Student: What surface does this antibody Fv cover on its target, a 2'-5' RNA ligase family protein from Haloglomus?
The target sequence: MPAYSLNVPVPSDVARLAAGLATECLTAEPREHHTMVLKRLGEAEDYRRLIGEVRDLLEGTGPIPARVEGVDTFEAPPSGQAPVAYLDVHSPGLMAVHEACCDIVDPFGQVLEGDEYEPHVTIARGGDAGQLRGRDAGPIDWEIERIDVWDAYHENVVESISLT
The starting heavy (HC) and light (LC) chains: VH: EVQLQQSGPELVKPGASVKISCKASGYTSTGSSMNWVKQSHGKSLEWIGDIFLLNGKTSYNQKFKARATLTVDKSSSTAYMELRSLTSEDSAVYYCVKIDHLNFKGGVMDVWGTGTTVTVSS VL: DIVMTQSPASLAVSLGQRATISCRASKSVKFQRHNYLHWYQQKPGQPPKLLIYLVSNLESGVPVRFSGSGSGTDFTLNIHPVEEEDVATYYCQHSRLSRNTFGSGTKLEIK

Structure prediction before any mutation:
């Protein structure tokens, strides 16, 4: 059964940075599709209705600024292999949009949502991913102009919401 | 550029309510929140609460939660704060303040209203 | 809620000298790489004016004689050299988790 999320596409220079850092690891599993989760929607058969509500919410918001500021790790991630190395992204606007989305779909307790939500781009996980902690990365600034509906099962975008 | 114009002074009796308006001129993004701040006789500033324009959701300082109601009329670009069950301790200047959440500053109060003086007198 | 404690309550400083104002949070205001702590100046009869955001970033038009530092729970505003127009009350404010709390304020006077 498909699980959907709202994801932020990342620019090619951010994706290239994440991919390059992953190659420095010997045993970590690299992330292949670089994206940034905004909000998980879950295994909802009514996801089209939810997307309609999100689209209505985001109408007229305008682009959201984001900045890669370094590399950090989740030492005890909610699920999957630990640690998770990631690009740390500063985006107070994305955090505000996440909070608004939590009124449409409640935050999931087994993942970093709600007050624990941190914008980030996963680099690699498990194995020696922890060696990346504290590496310099960025700064890279961009404006988020689109939110994608991500199908985690098929690993593809099924719809997009423009912020412009 | 964005200016926040507040309603005029209020003289009210203890136990009454007051409703203060705050009209925004110029563009206000839905990624903004309208905040209300109390200041008594030039003393410390107290945040009362906010309303996020994106979804209309309110948050309140616990001290005011039982007595304050924040609303917005998007068609007139006007925010309102109603404060109920007034006592002399509520005599103060009340500011509306806009926060733009879609920048890198992380929730600063950078556009302040003109202020509304409320005097509670028996 | 995070309680903000400022000290001193008032401060008298000679022209040209340094003024140092402290702000302490009851819990960390840090999230990711940033501390969500801001400083405001309020002159009599005016609303507060933003001076510094995220600890150390000067707002446009604010003189470089204002500076901020700190991390986690302990923060400092410095004014050096102090000038006559700096007579005001200064407030810290946090914005962590979409909640806002102000410090009690510090009144700066010239000796």
């Amino acid at each position: 059964m498909p699980a959907y999320s709202l994801n932020v596409p990342v620019p090619s220079d951010v994706a290239r940075l994440a991919a390059g850092l992953a190659t420095e690891c010997l045993t970590a599993e690299p992330r292949e599709h670089h994206t940034m989760v905004l909000k998980r929607l879950g295994e909802a058969e009514d996801y089209r209705r939810l997307i309609g509500e999100v689209r209505d919410l985001l109408e007229g918001t305008g682009p959201i600024p984001a900045r890669v500021e370094g590399v950090d790790t989740f030492e005890a991630p909610p699920s999957g292999q630990a640690p998770v190395a990631y690009l740390d992204v500063h985006s107070p606007g994305l955090m505000a949009v996440h909070e608004a989305c939590c009124d449409i779909v409640d935050p999931f307790g087994q993942v970093l949502e709600g007050d624990e939500y941190e914008p980030h781009v996963t680099i690699a996980r498990g194995g020696d991913a922890g060696q990346l902690r504290g590496r310099d990365a960025g700064p890279i600034d961009w404006e988020i102009e689109r939110i994608d509906v991500w199908d985690a099962y098929h690993e593809n975008v099924v719809e997009s919401i423009s912020l412009t | 550029e964005v200016q926040l114009q507040q309603s005029g002074p209020e003289l009210v009796k203890p136990g009454a309510s007051v409703k203060i308006s705050c009209k925004a001129s110029g563009y206000t993004s839905t990624g903004s929140s309208m905040n209300w701040v109390k200041q008594s006789h030039g003393k410390s500033l107290e945040w009362i609460g906010d309303i996020f324009l994106l979804n209309g959701k309110t948050s309140y300082n616990q001290k005011f939660k039982a007595r304050a109601t924040l609303t917005v009329d998007k068609s007139s670009s006007t925010a309102y704060m109603e404060l109920r069950s007034l006592t002399s301790e509520d005599s103060a200047v009340y500011y509306c303040v806009k926060i733009d959440h879609l920048n890198f500053k992380g929730g600063v109060m950078d556009v302040w209203g003109t202020g509304t003086t409320v005097t509670v007198s028996s | 809620d995070i309680v903000m404690t400022q000290s001193p309550a008032s401060l008298a400083v000679s022209l040209g000298q340094r003024a140092t104002i402290s702000c302490r949070a009851s819990k960390s205001v840090k999230f990711q790489r940033h501390n969500y702590l801001h400083w405001y100046q309020q002159k009599p009869g005016q609303p507060p004016k933003l001076l510094i955001y995220l600890v150390s970033n000067l707002e446009s038009g604010v003189p470089v004689r204002f500076s901020g530092s700190g991390s986690g729970t302990d923060f400092t505003l410095n004014i050096h050299p102090v000038e006559e127009e700096d007579v005001a009350t200064y407030y810290c404010q946090h914005s962590r988790l979409s909640r806002n709390t102000f410090g009690s304020g510090t009144k700066l006077e010239i000796k």

Tutor: It covers a patch of helices, strands and loops, with many acidic side chains. The HC meets target Leu57, Gly93, Ala96 and Asp103, and the strand around Pro65. The LC meets Glu69, Asp88, Met95, Glu99 and the loop around Glu118, and both chains reach His90. Numbering is sequential along each chain, with no antibody scheme applied. Every structure and every shift in binding here comes from computation, not experiment.

Student: The first round has leucine in place of both HC Phe52 and HC Phe104, and tyrosine in place of LC Phe31. What happens?

Tutor: Predicted affinity decreases, so the start remains the running best. In CDR-H2, Phe52 only grazes target Ala96 and Ala100, and leucine loses that touch. In CDR-H3, Leu104 keeps Pro65, Arg67 and the backbone hydrogen bond to His90, but loses Ala66. In CDR-L1, Tyr31 stays against Met95, trading Glu118 for a hydrogen bond to the Tyr117 backbone. Thinner packing may be the cost, but no edit is isolated.

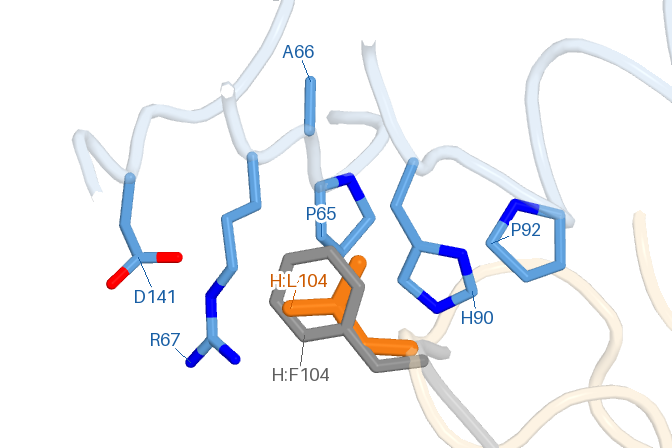
Leucine in place of HC Phe104 near target Pro65, Arg67 and His90, with the old side chain gray, the new one orange and target residues blue. Only one of the repeated predictions is pictured each time, with dashes for its possible hydrogen bonds; some don't hold up in repeat predictions, and the text doesn't count them.

Student: What about serine in place of HC Thr30 and leucine in place of HC Asn103?

Tutor: The pair is predicted to destabilize the complex severely, leaving no reliable binding arrangement. Thr30, in CDR-H1, only brushes target Glu59 to Thr61, and Asn103, in CDR-H3, only brushes Pro65, Pro92 and Gly93. Such light contacts don't explain the loss.

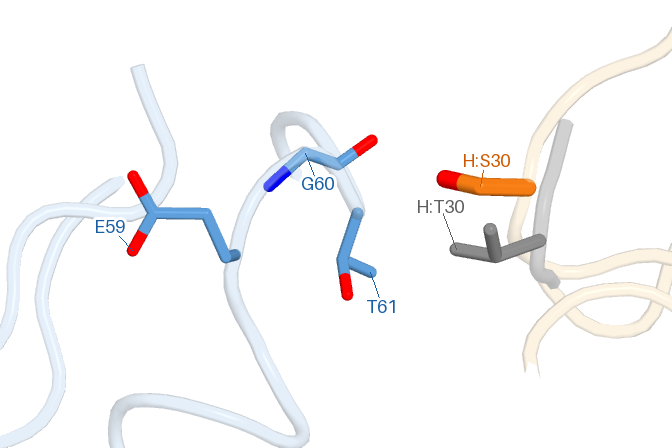
Serine in place of HC Thr30, overlaid on the earlier pose beside target Glu59, Gly60 and Thr61.

Student: And methionine in place of HC His101?

Tutor: Predicted affinity increases, and this becomes the running best. Both residues lie against target Ala96 and make a backbone-to-backbone hydrogen bond with Gly93. Methionine's nonpolar side chain may suit that small helical patch better. Elsewhere, HC Ser29 gains a bond to the Thr61 backbone, HC Leu54 reaches Val97 and HC Phe104 reaches Asp141, while HC Leu102 leaves Thr61 and Gly93.

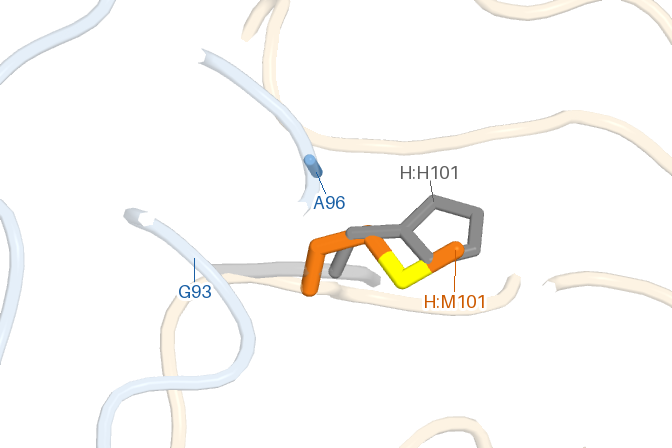
Methionine in place of HC His101, beside target Gly93 and Ala96.

Student: Next comes histidine back in place of HC Met101, with tyrosine in place of LC His34 and asparagine in place of LC Ser95.

Tutor: Predicted affinity drops sharply, and the binder's placement becomes uncertain. His34, in CDR-L1, hydrogen-bonds to target Glu69 and rests against His90, where a longer tyrosine may not fit. Ser95, in CDR-L3, has no lasting contact. His101 docks well enough in the starting design, so suspicion falls on the LC edits.

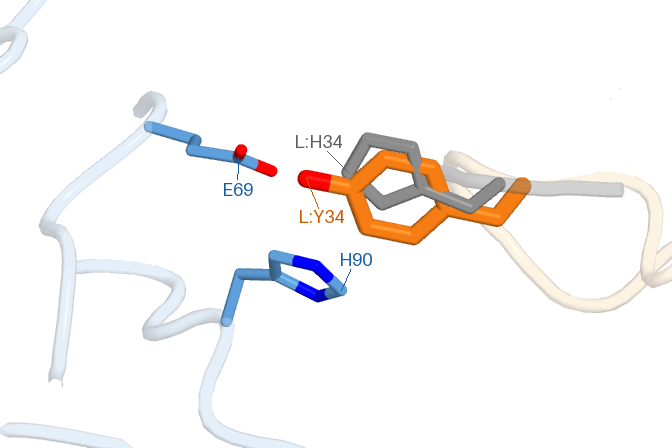
Tyrosine in place of LC His34, overlaid on the earlier pose near target Glu69 and His90.

Student: How about leucine in place of HC Phe52, tyrosine in place of HC Phe104 and glutamate in place of LC Arg33?

Tutor: Together they are predicted to destabilize the complex greatly, with no trustworthy structure emerging. Arg33, in CDR-L1, forms a salt bridge with target Asp88, bonds to the Val71 backbone and lies along Glu69 and Gly70. Glutamate would put negative charge among acids, a plausible cause. But Phe52's contact with Ala96 and Phe104's fit by Pro65 and His90 are at stake too.

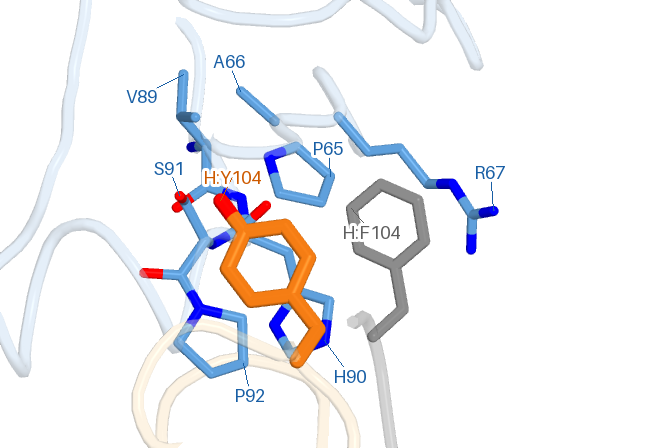
Tyrosine in place of HC Phe104, overlaid on the earlier pose near target Pro65, Arg67 and His90.

Student: Suppose we have tyrosine in place of HC Ser29, asparagine in place of HC Leu102 and leucine in place of LC Phe31.

Tutor: Predicted affinity is about unchanged, so the running best stands. Tyr29 loses the bond to target Thr61, Asn102 sits against Pro65 instead of Ile64, and Leu31 keeps Met95 but loses Glu118. The lost contacts seem dispensable, unless the effects offset one another.

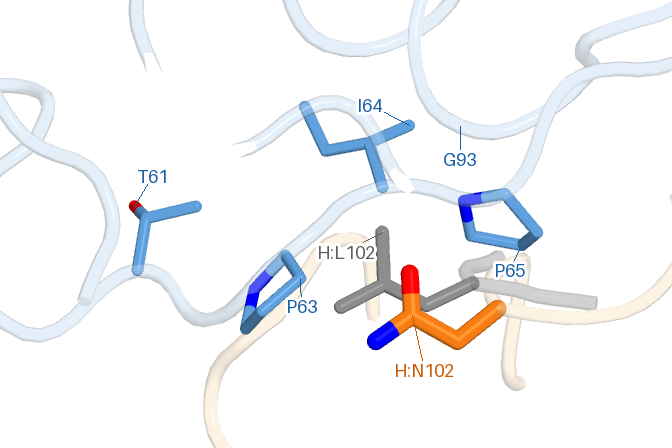
Asparagine in place of HC Leu102, near target Ile64 and Pro65.

Student: And glutamine in place of HC Leu102, alone?

Tutor: That brings a large decrease in predicted affinity, with no dependable docking. Leucine offers a nonpolar contact to target Ile64, but polarity alone is a poor explanation, since asparagine is tolerated alongside other edits. Glutamine's extra length might matter, though the contacts don't settle it.

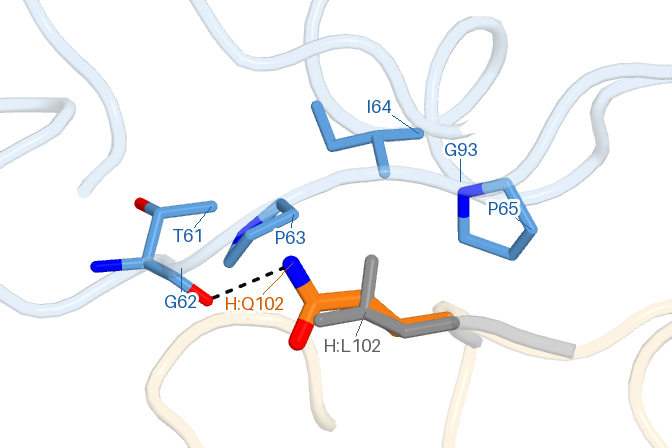
Glutamine in place of HC Leu102, near target Thr61, Ile64 and Pro65.

Student: What of phenylalanine in place of LC Gln32, arginine in place of LC His34 and threonine in place of LC Ser98?

Tutor: These are predicted to destabilize the complex heavily, and no clear binding mode survives. Gln32, in CDR-L1, hydrogen-bonds to target Asp88 and the Val89 backbone, which a phenylalanine side chain cannot do. The bonds from His34 to Glu69 and from Ser98 to Glu99 are also at risk, so the blame can't be divided.

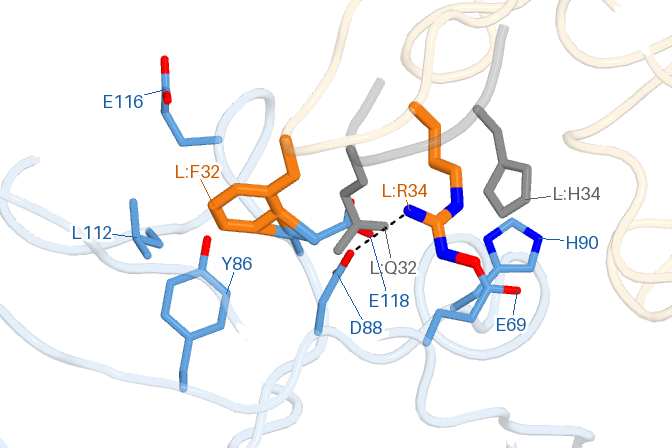
Phenylalanine in place of LC Gln32 and arginine in place of LC His34, near target Glu69, Asp88, His90 and Glu118.

Student: How does asparagine in place of LC Gln32 fare, with tyrosine in place of LC His34?

Tutor: Predicted affinity falls steeply, and the complex can't be modelled with confidence. Asparagine keeps the amide but may be too short to reach target Asp88 and Val89, while tyrosine may crowd Glu69 and His90. Every variant so far that replaces His34 does badly, though always with other edits.

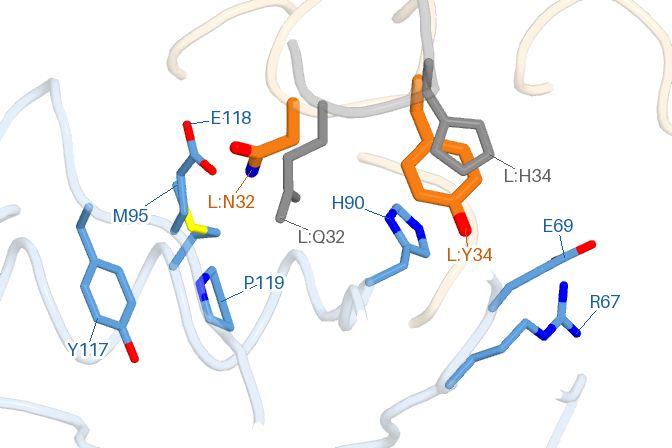
Asparagine in place of LC Gln32 and tyrosine in place of LC His34, near target Glu69, His90 and Glu118.

Student: And glycine in place of HC Phe104?

Tutor: This single edit is predicted to destabilize the complex drastically, leaving its geometry unresolved. The ring covers target Pro65, Ala66, Arg67, His90 and Asp141. Glycine removes that packing and makes the loop more flexible, so the position probably needs some bulk.

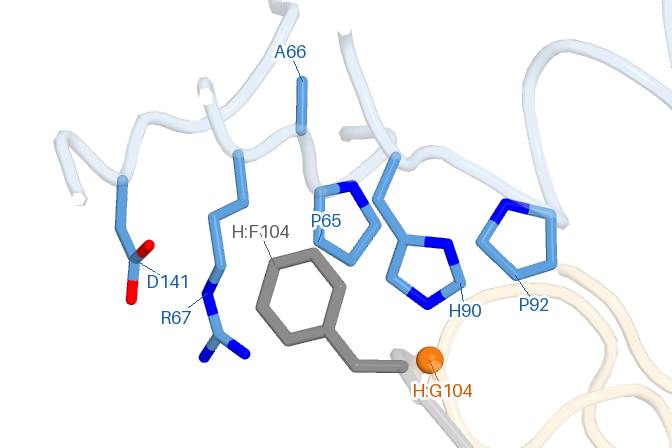
Glycine in place of HC Phe104, overlaid on the earlier pose near target Pro65, Arg67, His90 and Asp141.

Student: What happens with tyrosine in place of HC Met101 and arginine in place of LC Leu97?

Tutor: Predicted affinity increases, and both edits enter the running best. Tyr101 keeps the Gly93 backbone bond and the Ala96 contact, perhaps covering the helix more broadly. Arg97, in CDR-L3, touches target Asp115 as leucine does and adds a bond to its backbone. LC Arg33 gains a salt bridge with Asp136 but loses its Val71 bond, and a little packing goes elsewhere. This round can't separate the two edits.

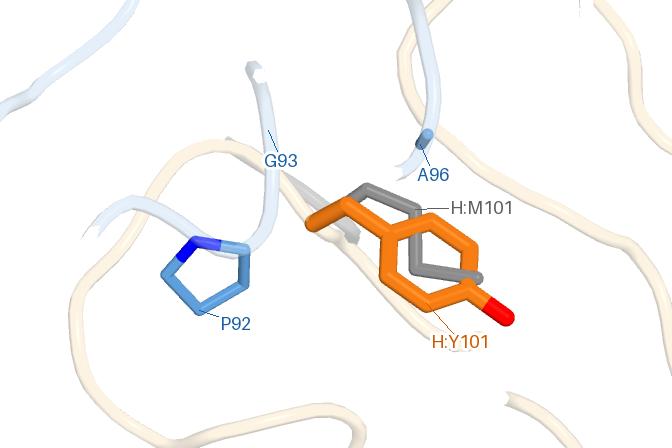
Tyrosine in place of HC Met101, beside target Pro92, Gly93 and Ala96.

Student: Then isoleucine in place of LC Arg97?

Tutor: Predicted affinity holds about level, and arginine stays. Isoleucine has no lasting contact with target Asp115, while LC Arg33 switches its salt bridge from Asp136 to Asp88 and regains Val71. Arg97's contact looks dispensable, which hints that Tyr101 matters more in the previous gain.

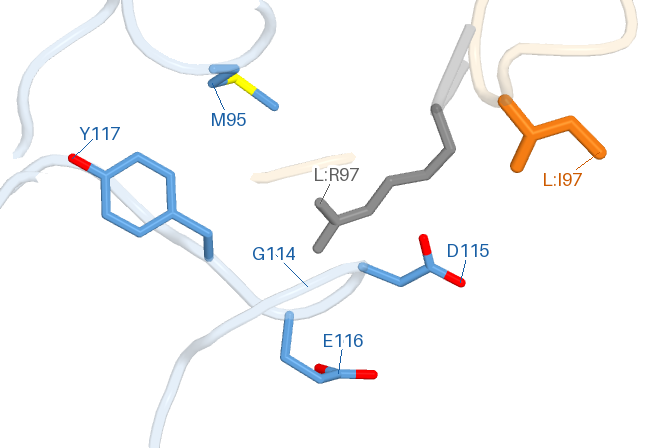
Isoleucine in place of LC Arg97, near target Asp115 and Tyr117.

Student: What about valine in place of HC Gly31, leucine in place of HC Phe104 and lysine in place of LC Phe31?

Tutor: The combination is predicted to stabilize the complex and becomes the running best. Val31, in CDR-H1, adds a nonpolar contact with target Val97 where glycine has none. Lys31 still lies against Met95 and, giving up Glu118, bonds to the backbones of Asp115 and Tyr117; its positive charge should suit this acidic loop. LC Arg97 now forms a salt bridge with Asp115. Leu104 keeps Pro65, Arg67 and His90 but loses Ala66 and Asp141. It also appears in the first round's weaker design, so it may be merely tolerated.

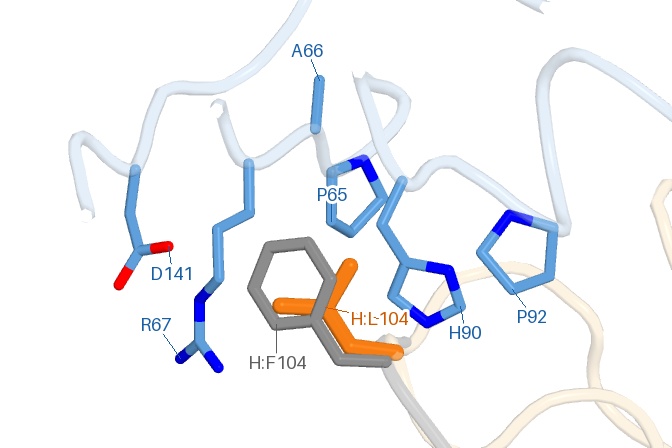
Leucine in place of HC Phe104, near target Pro65, Arg67, His90 and Asp141.

Student: And isoleucine in place of HC Thr28, leucine in place of HC Phe52 and glycine in place of LC Ser98?

Tutor: There is little change in predicted affinity, and none is carried forward. Neither residue at HC 28 holds the target. Leu52 only skims Ala96, and Gly98 loses an already faint touch on Glu99. HC Leu54 picks up Val97 and Ala100, perhaps compensating, as HC Val31 shifts to Thr61.

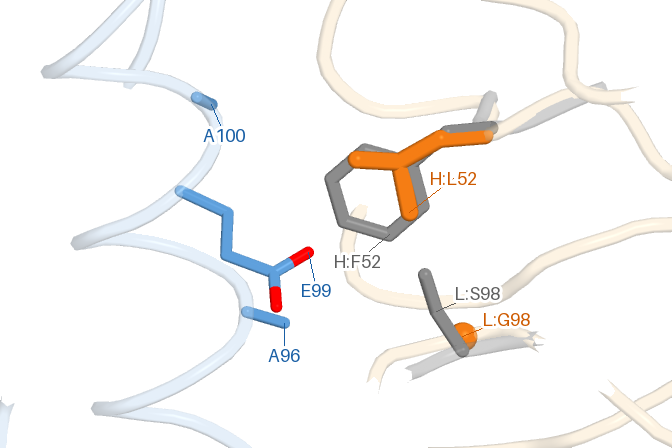
Leucine in place of HC Phe52 and glycine in place of LC Ser98, near target Ala96, Glu99 and Ala100.

Student: What about leucine back in place of LC Arg97?

Tutor: Predicted affinity is essentially the same, so the running best keeps arginine. Leucine still touches target Asp115 but cannot form the salt bridge. That bridge apparently adds little, perhaps because water competes for the charges.

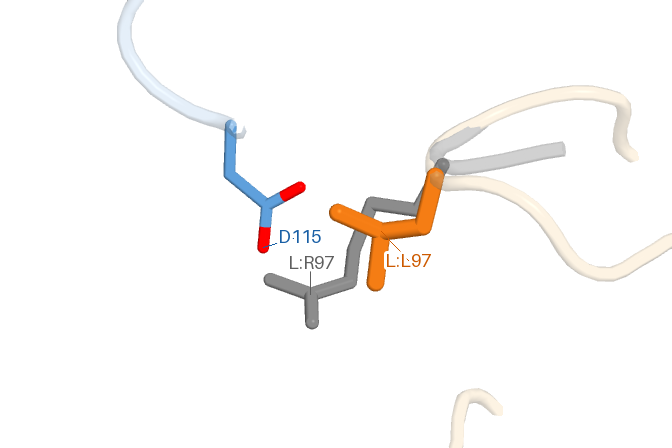
Leucine in place of LC Arg97, beside target Asp115.

Student: Which design comes out best overall?

Tutor: The one with HC Val31, Tyr101 and Leu104, and LC Lys31 and Arg97. Its predicted affinity is far above the start's, and its interface is modelled with confidence.
Its sequences are: VH: EVQLQQSGPELVKPGASVKISCKASGYTSTVSSMNWVKQSHGKSLEWIGDIFLLNGKTSYNQKFKARATLTVDKSSSTAYMELRSLTSEDSAVYYCVKIDYLNLKGGVMDVWGTGTTVTVSS VL: DIVMTQSPASLAVSLGQRATISCRASKSVKKQRHNYLHWYQQKPGQPPKLLIYLVSNLESGVPVRFSGSGSGTDFTLNIHPVEEEDVATYYCQHSRRSRNTFGSGTKLEIK

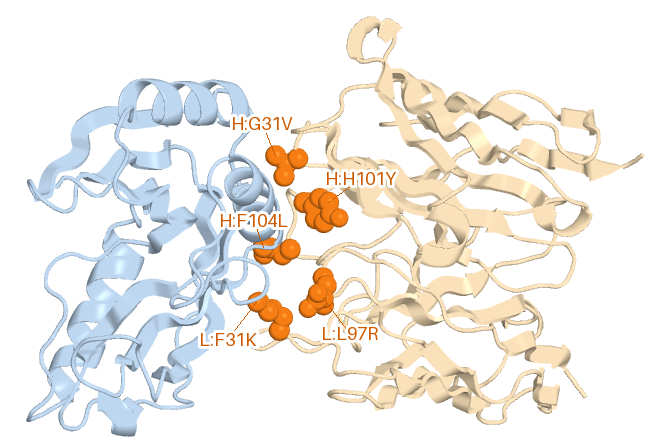
The whole final complex, with the target pale blue, the binder pale orange and side chains that differ from the start as orange spheres.

Student: So what does this target want from a binder?

Tutor: The predictions favor nonpolar cover for its helices and hydrogen-bond donors or positive charge for its acidic side. On the HC, that means tyrosine or methionine at 101 over target Gly93 and Ala96, leucine at 102 by Ile64, and leucine or phenylalanine at 104 against Pro65, Arg67 and His90. Asn55 and Lys57 hold target Asp103, though neither is varied.

On the LC, they favor keeping Gln32, Arg33 and His34 against target Asp88 and Glu69. Lysine at LC 31 and valine at HC 31 look useful, on shared evidence only, while LC 97 is permissive. The predictions argue against glycine at HC 104 and glutamine at HC 102. Less directly, they warn against negative charge at LC 33, replacing LC Gln32 or His34, and pairing serine at HC 30 with leucine at HC 103.